Reading the interface of a minibinder for a Microvirga GYD protein

The starting design is a 71-residue minibinder that lays two helices and a loop against its target, a GYD domain-containing protein from Microvirga. All structures and binding effects described here are computed, and none is measured.

Target sequence: MPTYISYGRYSRDAMRGMLAHPEDRTGPVSRLFESCGGRLINYFLTPGCEFDWVVLAEAPNEESMITVVLTVTGTGGVANIRTARALTGPEAMQMLQKSSEAARSFKSAGHAASPGQTA

Starting design: SNFKYHEEFLEEHLEVLKDAQAELKEKIEAFENAGGLSKKERKKYYKETGELRKLIAVTEKVIALILKANA

Predicted structure:
Amino acid sequence: MPTYISYGRYSRDAMRGMLAHPEDRTGPVSRLFESCGGRLINYFLTPGCEFDWVVLAEAPNEESMITVVLTVTGTGGVANIRTARALTGPEAMQMLQKSSEAARSFKSAGHAASPGQTA
Amino acid sequence: SNFKYHEEFLEEHLEVLKDAQAELKEKIEAFENAGGLSKKERKKYYKETGELRKLIAVTEKVIALILKANA
Repeated sequence: MPTYISYGRYSRDAMRGMLAHPEDRTGPVSRLFESCGGRLINYFLTPGCEFDWVVLAEAPNEESMITVVLTVTGTGGVANIRTARALTGPEAMQMLQKSSEAARSFKSAGHAASPGQTA
Repeated sequence: SNFKYHEEFLEEHLEVLKDAQAELKEKIEAFENAGGLSKKERKKYYKETGELRKLIAVTEKVIALILKANA
């Protein structure tokens, strides 16, 4: 199942609420992912970073992940969300190998490699 | 310390503190200027201002920790 990383800030109102009445949001976030066909892998608070929280999750497709993001955004508790498809080390290696294969036949704009030229 | 907090983390807590202090001041002024408050209204006032004072105290402690770590 594809993996995603998402990170962002709490809204001012959410931060105020968390300071006043601390709670563990892991349960609610996990249930949200499950309702969209996904699974929460990890949920971290990152105090002192430029973002407040980090989520690592599985989702069956981009549409499911977008649904989670829109749901969380619509409830107003978070801000400045960034979401990316996350690759494992083995996945990244396979894609880099495919890139190397493709590069053998691809010529960069304005550059023609000769047999005596090496990079 | 090897751990330092990002400036936005400090700013976020300073904004919470500023907003909570302003709200507390407004509630105190409204209570002092009110006439004929019911027992229920006075009880609500003390509960709400007590909650604000606790929030302010916690937020001040977090700010102090951030400032100490960043020194």

At one end of the interface, the binder's Tyr5, His6 and Phe9 rest on the target loop running from Pro47 to Glu50. At the other, the binder's His13, Val16 and Leu55 cover a helical patch formed by target Met15, Arg16, Leu19 and Ala20. Acidic side chains along the binder's first helix pair with target Arg9, Arg12 and Arg16. Each trial alters the working design, meaning the best so far, and is judged against it. Mutations are always in the binder.

How does a variant with leucine in place of Glu12 bind, compared with the start? It is predicted to bind far more tightly, and it becomes the working design. The glutamate, on the first helix, forms a salt bridge with target Arg9 but also sits near the negative charge of target Asp52. Leucine instead packs against target Arg12 and Met15, while the backbone of binder His6 gains a hydrogen bond to target Pro47. Relief from repulsion and better nonpolar packing probably outweigh the lost salt bridge.

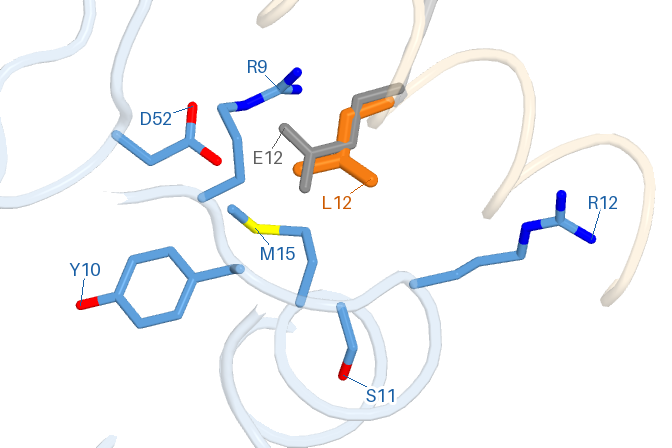
Leucine (orange) in place of Glu12 (gray), with target residues in blue, including Arg9, Arg12, Met15 and Asp52. The close-ups each come from a single predicted structure, whose polar contacts are dashed; the text follows the consensus of the predictions, so the two can differ.

With aspartate in place of Glu15, does the binder become less sticky? No, it is predicted to be about equally sticky, so the working design stays. Glutamate lies against target Arg12 and forms a salt bridge with it, whereas the shorter aspartate hardly reaches it. That pairing seems to contribute little.

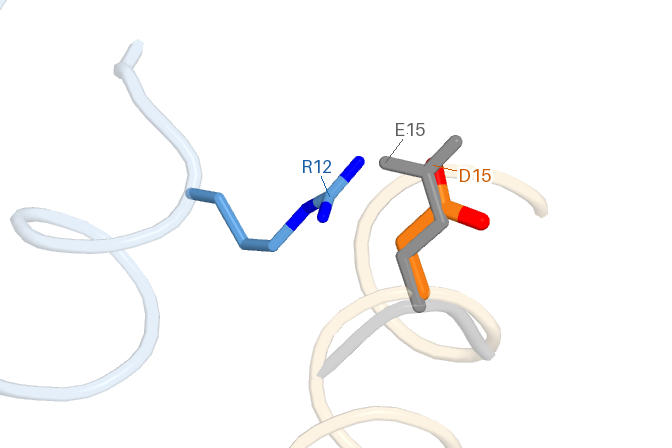
Aspartate in place of Glu15, beside target Arg12.

Would proline in place of Phe9 make a stronger or weaker binder? Far weaker, by prediction. Phenylalanine sits early in the first helix, against target Pro47, and the variant cannot be placed reliably on the target. Proline removes the aromatic ring and restricts the backbone, and either could be responsible.

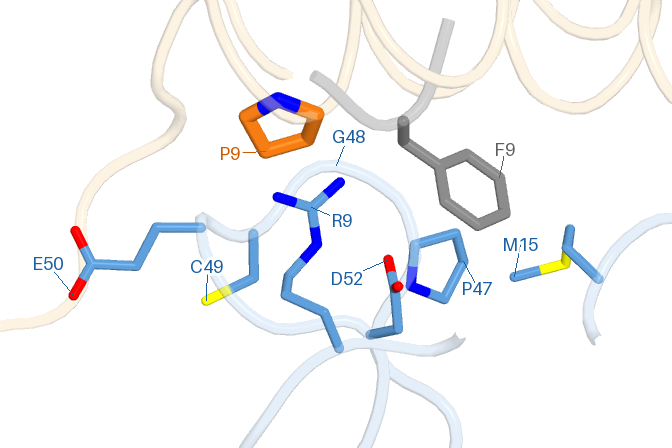
Proline in place of Phe9, with target Met15, Pro47 and Gly48.

Is it true that methionine in place of His6 leaves binding unaffected? No, computed binding drops sharply. The histidine lies across target Gly48, Cys49 and Glu50, with its backbone bonded to target Pro47. The variant has no dependable pose, perhaps because a flexible, nonpolar chain is a poor substitute for a flat, polar ring here.

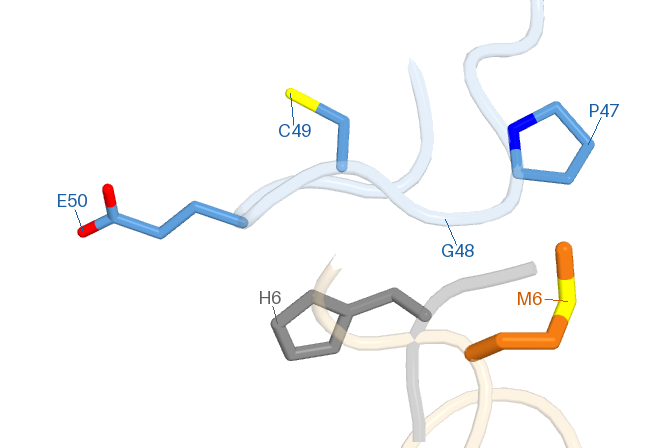
Methionine in place of His6, by the target loop from Pro47 to Glu50.

Tyrosine in place of Leu55: good idea or bad idea for binding? Bad idea, as predicted affinity falls a long way. Leucine reaches from the second helix to target Arg16, Leu19 and Ala20. With tyrosine, no convincing complex emerges, which suggests that the longer, rigid side chain does not fit.

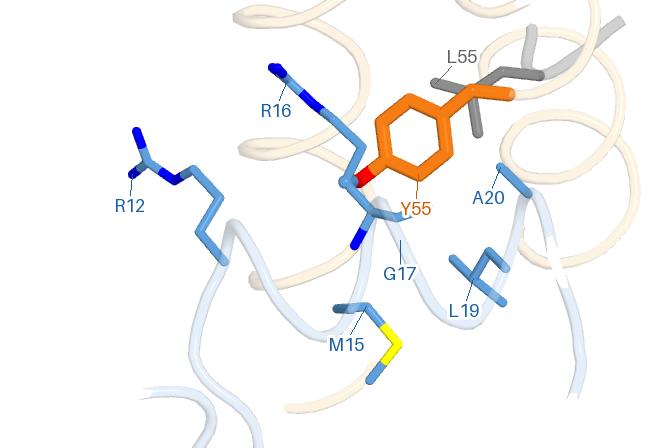
Tyrosine in place of Leu55, with target Arg16, Leu19 and Ala20.

How does the binder fare with tryptophan in place of His13 and methionine in place of Asp19? It is predicted to bind far more weakly, and its placement becomes uncertain. In the working design, the histidine touches target Met15 and Leu19, and the aspartate forms a salt bridge with target Arg12. Added bulk or lost charge could each hurt, and this trial cannot separate them.

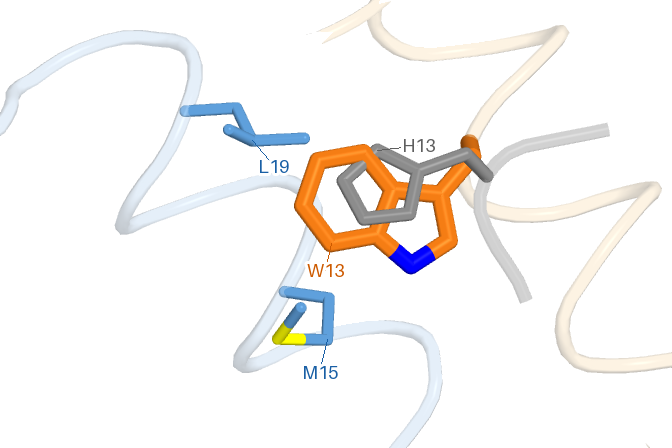
Tryptophan in place of His13, with target Met15 and Leu19.

Does threonine in place of Tyr5 make the binder less sticky? Yes, much less sticky in the prediction, with no clear position on the target. Tyrosine in the binder's loop rests on target Pro47. Aromatic rings often pack well against proline, and the small threonine probably cannot supply the same surface.

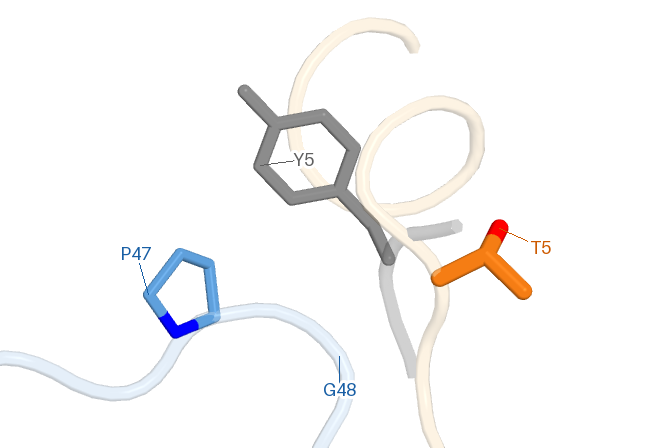
Threonine in place of Tyr5, with target Pro47 and Gly48.

With proline in place of Glu8, would you call the result stronger or weaker? Stronger, by prediction, and the mutation joins Leu12 in the working design. The salt bridge to target Arg9 disappears, but the hydrogen bond from the binder's backbone to that arginine survives, and binder His6 gains one to the backbone of target Cys49. Proline is often tolerated near the start of a helix, and the change may help the neighbouring loop settle.

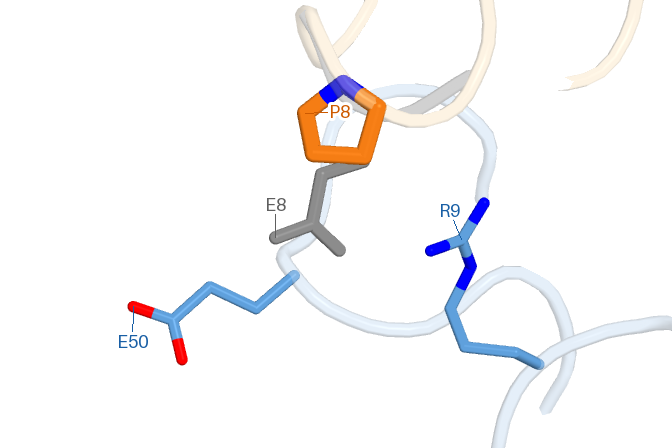
Proline in place of Glu8, with target Arg9 and Glu50.

Is binding unaffected by aspartate in place of Glu15, now that the binder carries Pro8? Yes, computed binding is essentially unchanged, and the working design keeps glutamate. This time both acids touch target Arg12 and form a salt bridge with it, so aspartate makes little difference whether or not the bridge appears.

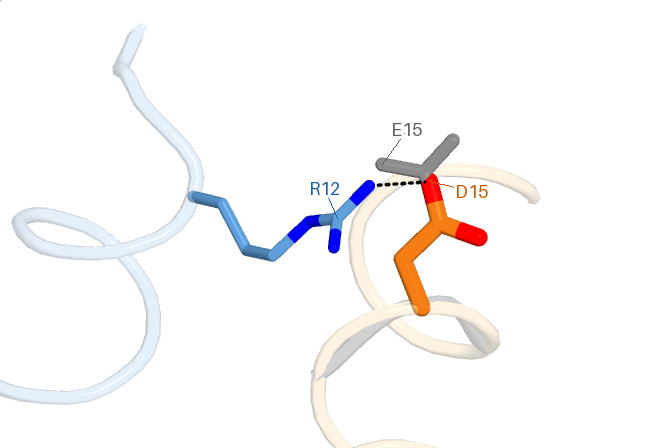
Aspartate in place of Glu15, next to target Arg12.

Is isoleucine in place of Leu12 a good idea or a bad one? A bad one, since predicted binding drops. Both isomers touch target Arg12 and Met15, but binder His6 loses contact with target Gly48, and binder Thr59 with target Leu19. Isoleucine branches closer to the backbone and may shift how the helix sits, so shape seems to matter as well as greasiness.

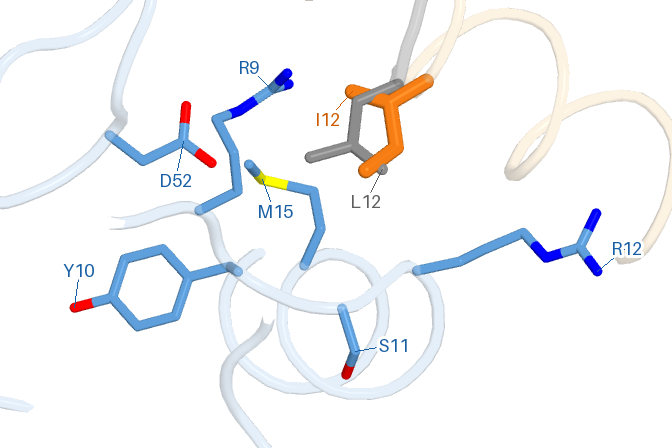
Isoleucine in place of Leu12, with target Arg12 and Met15.

How does binding compare with valine in place of His6 and arginine in place of Phe9? It is predicted to be far weaker, and no trustworthy pose results. The histidine holds the target loop, while the phenylalanine now touches target Met15 as well as Pro47. Both rings go at once and a charge enters a nonpolar contact, so this trial alone cannot divide the blame.

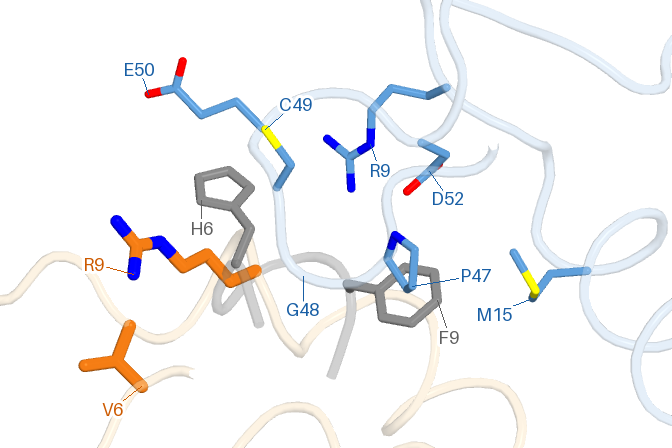
Valine in place of His6 and arginine in place of Phe9, with target Met15 and Pro47 to Glu50.

Does the binder lose stickiness with methionine in place of His13? Yes, a great deal, according to the prediction. Methionine still touches target Met15 and Leu19, but binder Glu15 loses its salt bridge to target Arg12, and binder Thr59 parts from target Leu19. These modest changes do not fully explain so large a drop.

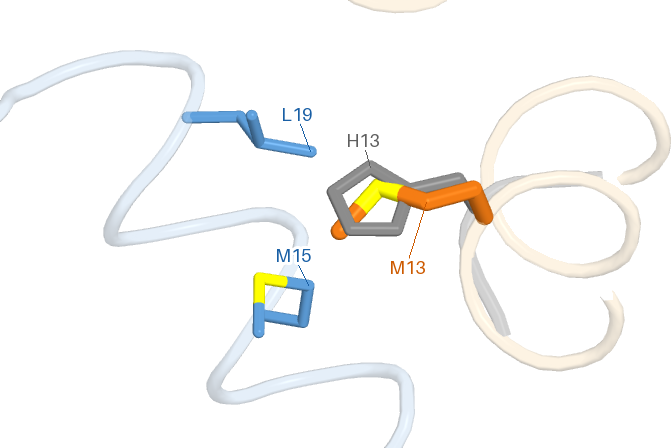
Methionine in place of His13, with target Met15 and Leu19.

Would tyrosine in place of Leu55 be stronger or weaker in the design carrying Pro8? Far weaker, as computed. Leucine's fit against target Arg16, Leu19 and Ala20 again gives way to an uncertain pose. The change at the other end of the interface apparently does nothing to accommodate the ring.

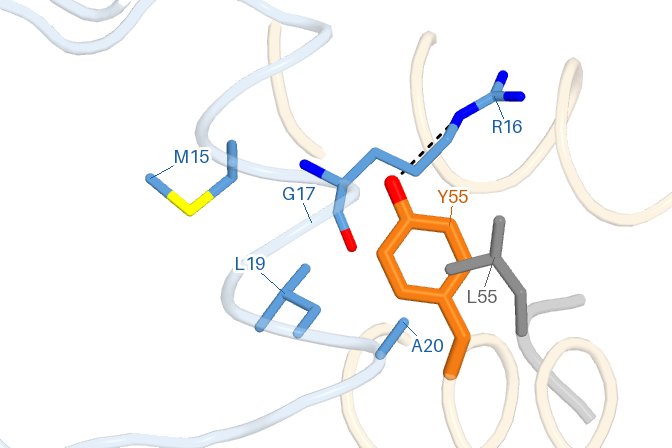
Tyrosine in place of Leu55, near target Arg16, Leu19 and Ala20.

Would valine in place of His6, on its own, leave binding as it is? No, predicted binding falls steeply. Valine keeps the backbone bond to target Pro47 and still touches target Gly48 and Cys49. It loses the contact with target Glu50 and the hydrogen bond to the Cys49 backbone, and binder Phe9 leaves target Met15. Histidine's reach and polarity may both matter.

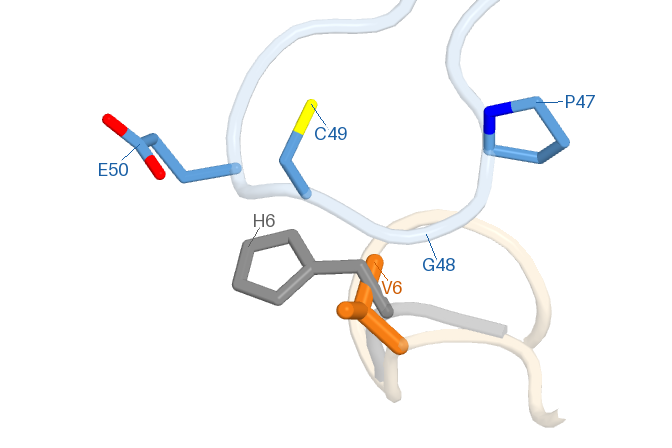
Valine in place of His6, with target Pro47, Gly48, Cys49 and Glu50.

Leucine in place of Pro8, together with aspartate in place of Glu15: good idea or bad? Good idea, as predicted affinity rises, and both mutations enter the working design. Leucine keeps the backbone hydrogen bond to target Arg9 and adds packing against target Glu50. Aspartate touches target Arg12 without a salt bridge. The gain comes even though binder His6 loses its bond to target Cys49 and binder Phe9 its contact with target Met15. Since aspartate alone changes little, leucine is the likelier source, though it is not tried separately.

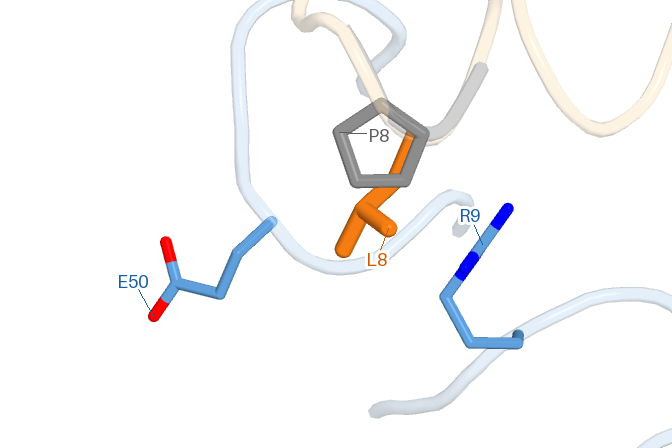
Leucine in place of Pro8, with target Arg9 and Glu50.

How well does a variant bind with glutamate in place of Tyr5 and phenylalanine in place of Leu12? Far more weakly than the working design, in the prediction, and without a settled pose. One mutation takes the ring away from target Pro47, and the other puts a larger group where leucine meets target Arg12 and Met15. Either or both could be at fault.

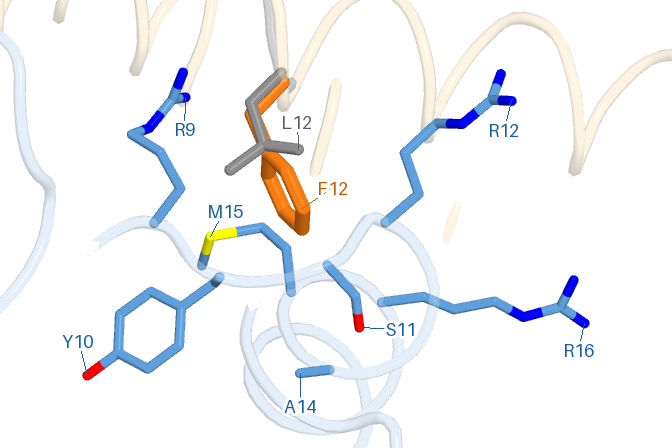
Phenylalanine in place of Leu12, laid onto the earlier design's pose, with target Arg12 and Met15.

With serine in place of His6 and asparagine in place of Leu12, is the binder less sticky? Yes, it is expected to be far less sticky. Serine bonds to the backbone of target Pro47 and Cys49 but lacks histidine's packing. Asparagine bonds to the backbone of target Tyr10 and touches target Met15, but no longer Arg12. Other contacts appear, including a salt bridge from binder Asp15 to target Arg12. For this pair, new polar bonds seem not to repay the lost packing.

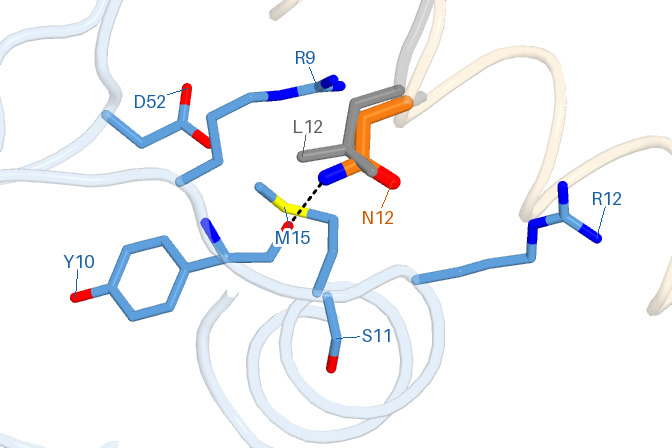
Asparagine in place of Leu12, with target Tyr10, Arg12 and Met15.

Does phenylalanine in place of Val58 give a stronger or weaker binder? A much weaker one, by prediction. Valine on the second helix only grazes target Leu19, and the variant finds no reliable fit. A light contact need not mean spare room, and the ring may crowd either the target or the binder's own helices.

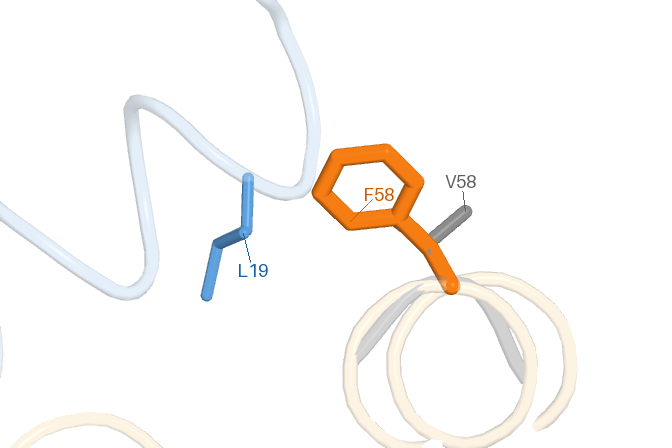
Phenylalanine in place of Val58, laid onto the earlier design's pose, with target Leu19.

Is it true that leucine in place of His6 makes no difference? No, modelled binding drops heavily. Histidine's hold on the target loop from Pro47 to Glu50 gives way to a doubtful placement. Like methionine and valine, leucine lacks the polar ring that this site appears to prefer.

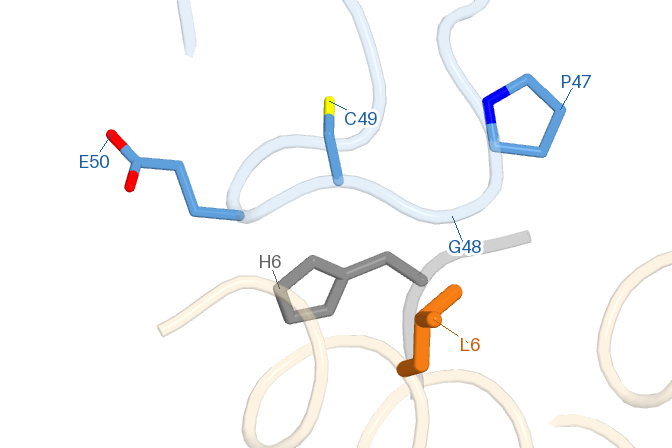
Leucine in place of His6, with target Pro47 to Glu50.

The best design overall carries leucine in place of Glu8, leucine in place of Glu12 and aspartate in place of Glu15. It is predicted to bind far better than the start, and its interface is modelled with confidence.

Final design: SNFKYHELFLELHLDVLKDAQAELKEKIEAFENAGGLSKKERKKYYKETGELRKLIAVTEKVIALILKANA

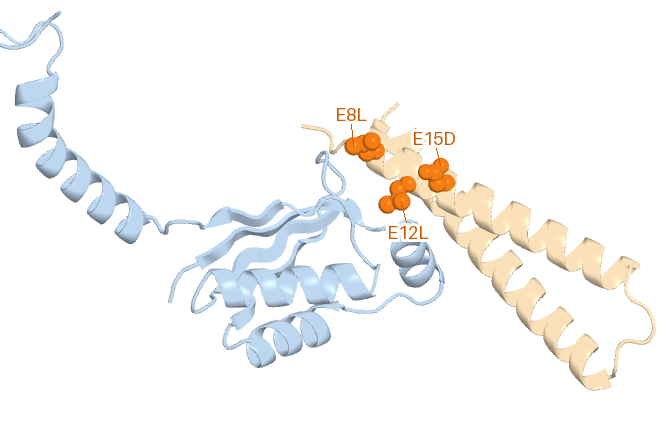
The whole final complex, with the target pale blue, the binder pale orange and the side chains that differ from the start as orange spheres.

What, then, does this target want from a binder? Against the target loop, the predictions favor rings: binder Tyr5 and Phe9 on target Pro47, and binder His6 lying along the next residues with its backbone hydrogen-bonded to the target's. At binder position 8 they favor leucine or, apparently less strongly, proline over glutamate, with the backbone bond to target Arg9 preserved.

Against the helical patch, they favor leucine at binder position 12, histidine at 13 and leucine at 55. Binder position 15 accepts either acid. The binder's Phe3, Val16 and Thr59 add packing, and its Asp19 and Glu23 pair with target Arg12 and Arg16, though none of these is varied alone.

The predictions argue against an acid at binder position 12, close to target Asp52, against nonpolar chains in place of either interface histidine, against proline at binder position 9, and against large rings at binder positions 55 and 58. Across these trials, they tend to reward a side chain of well-matched shape more than an extra salt bridge or hydrogen bond.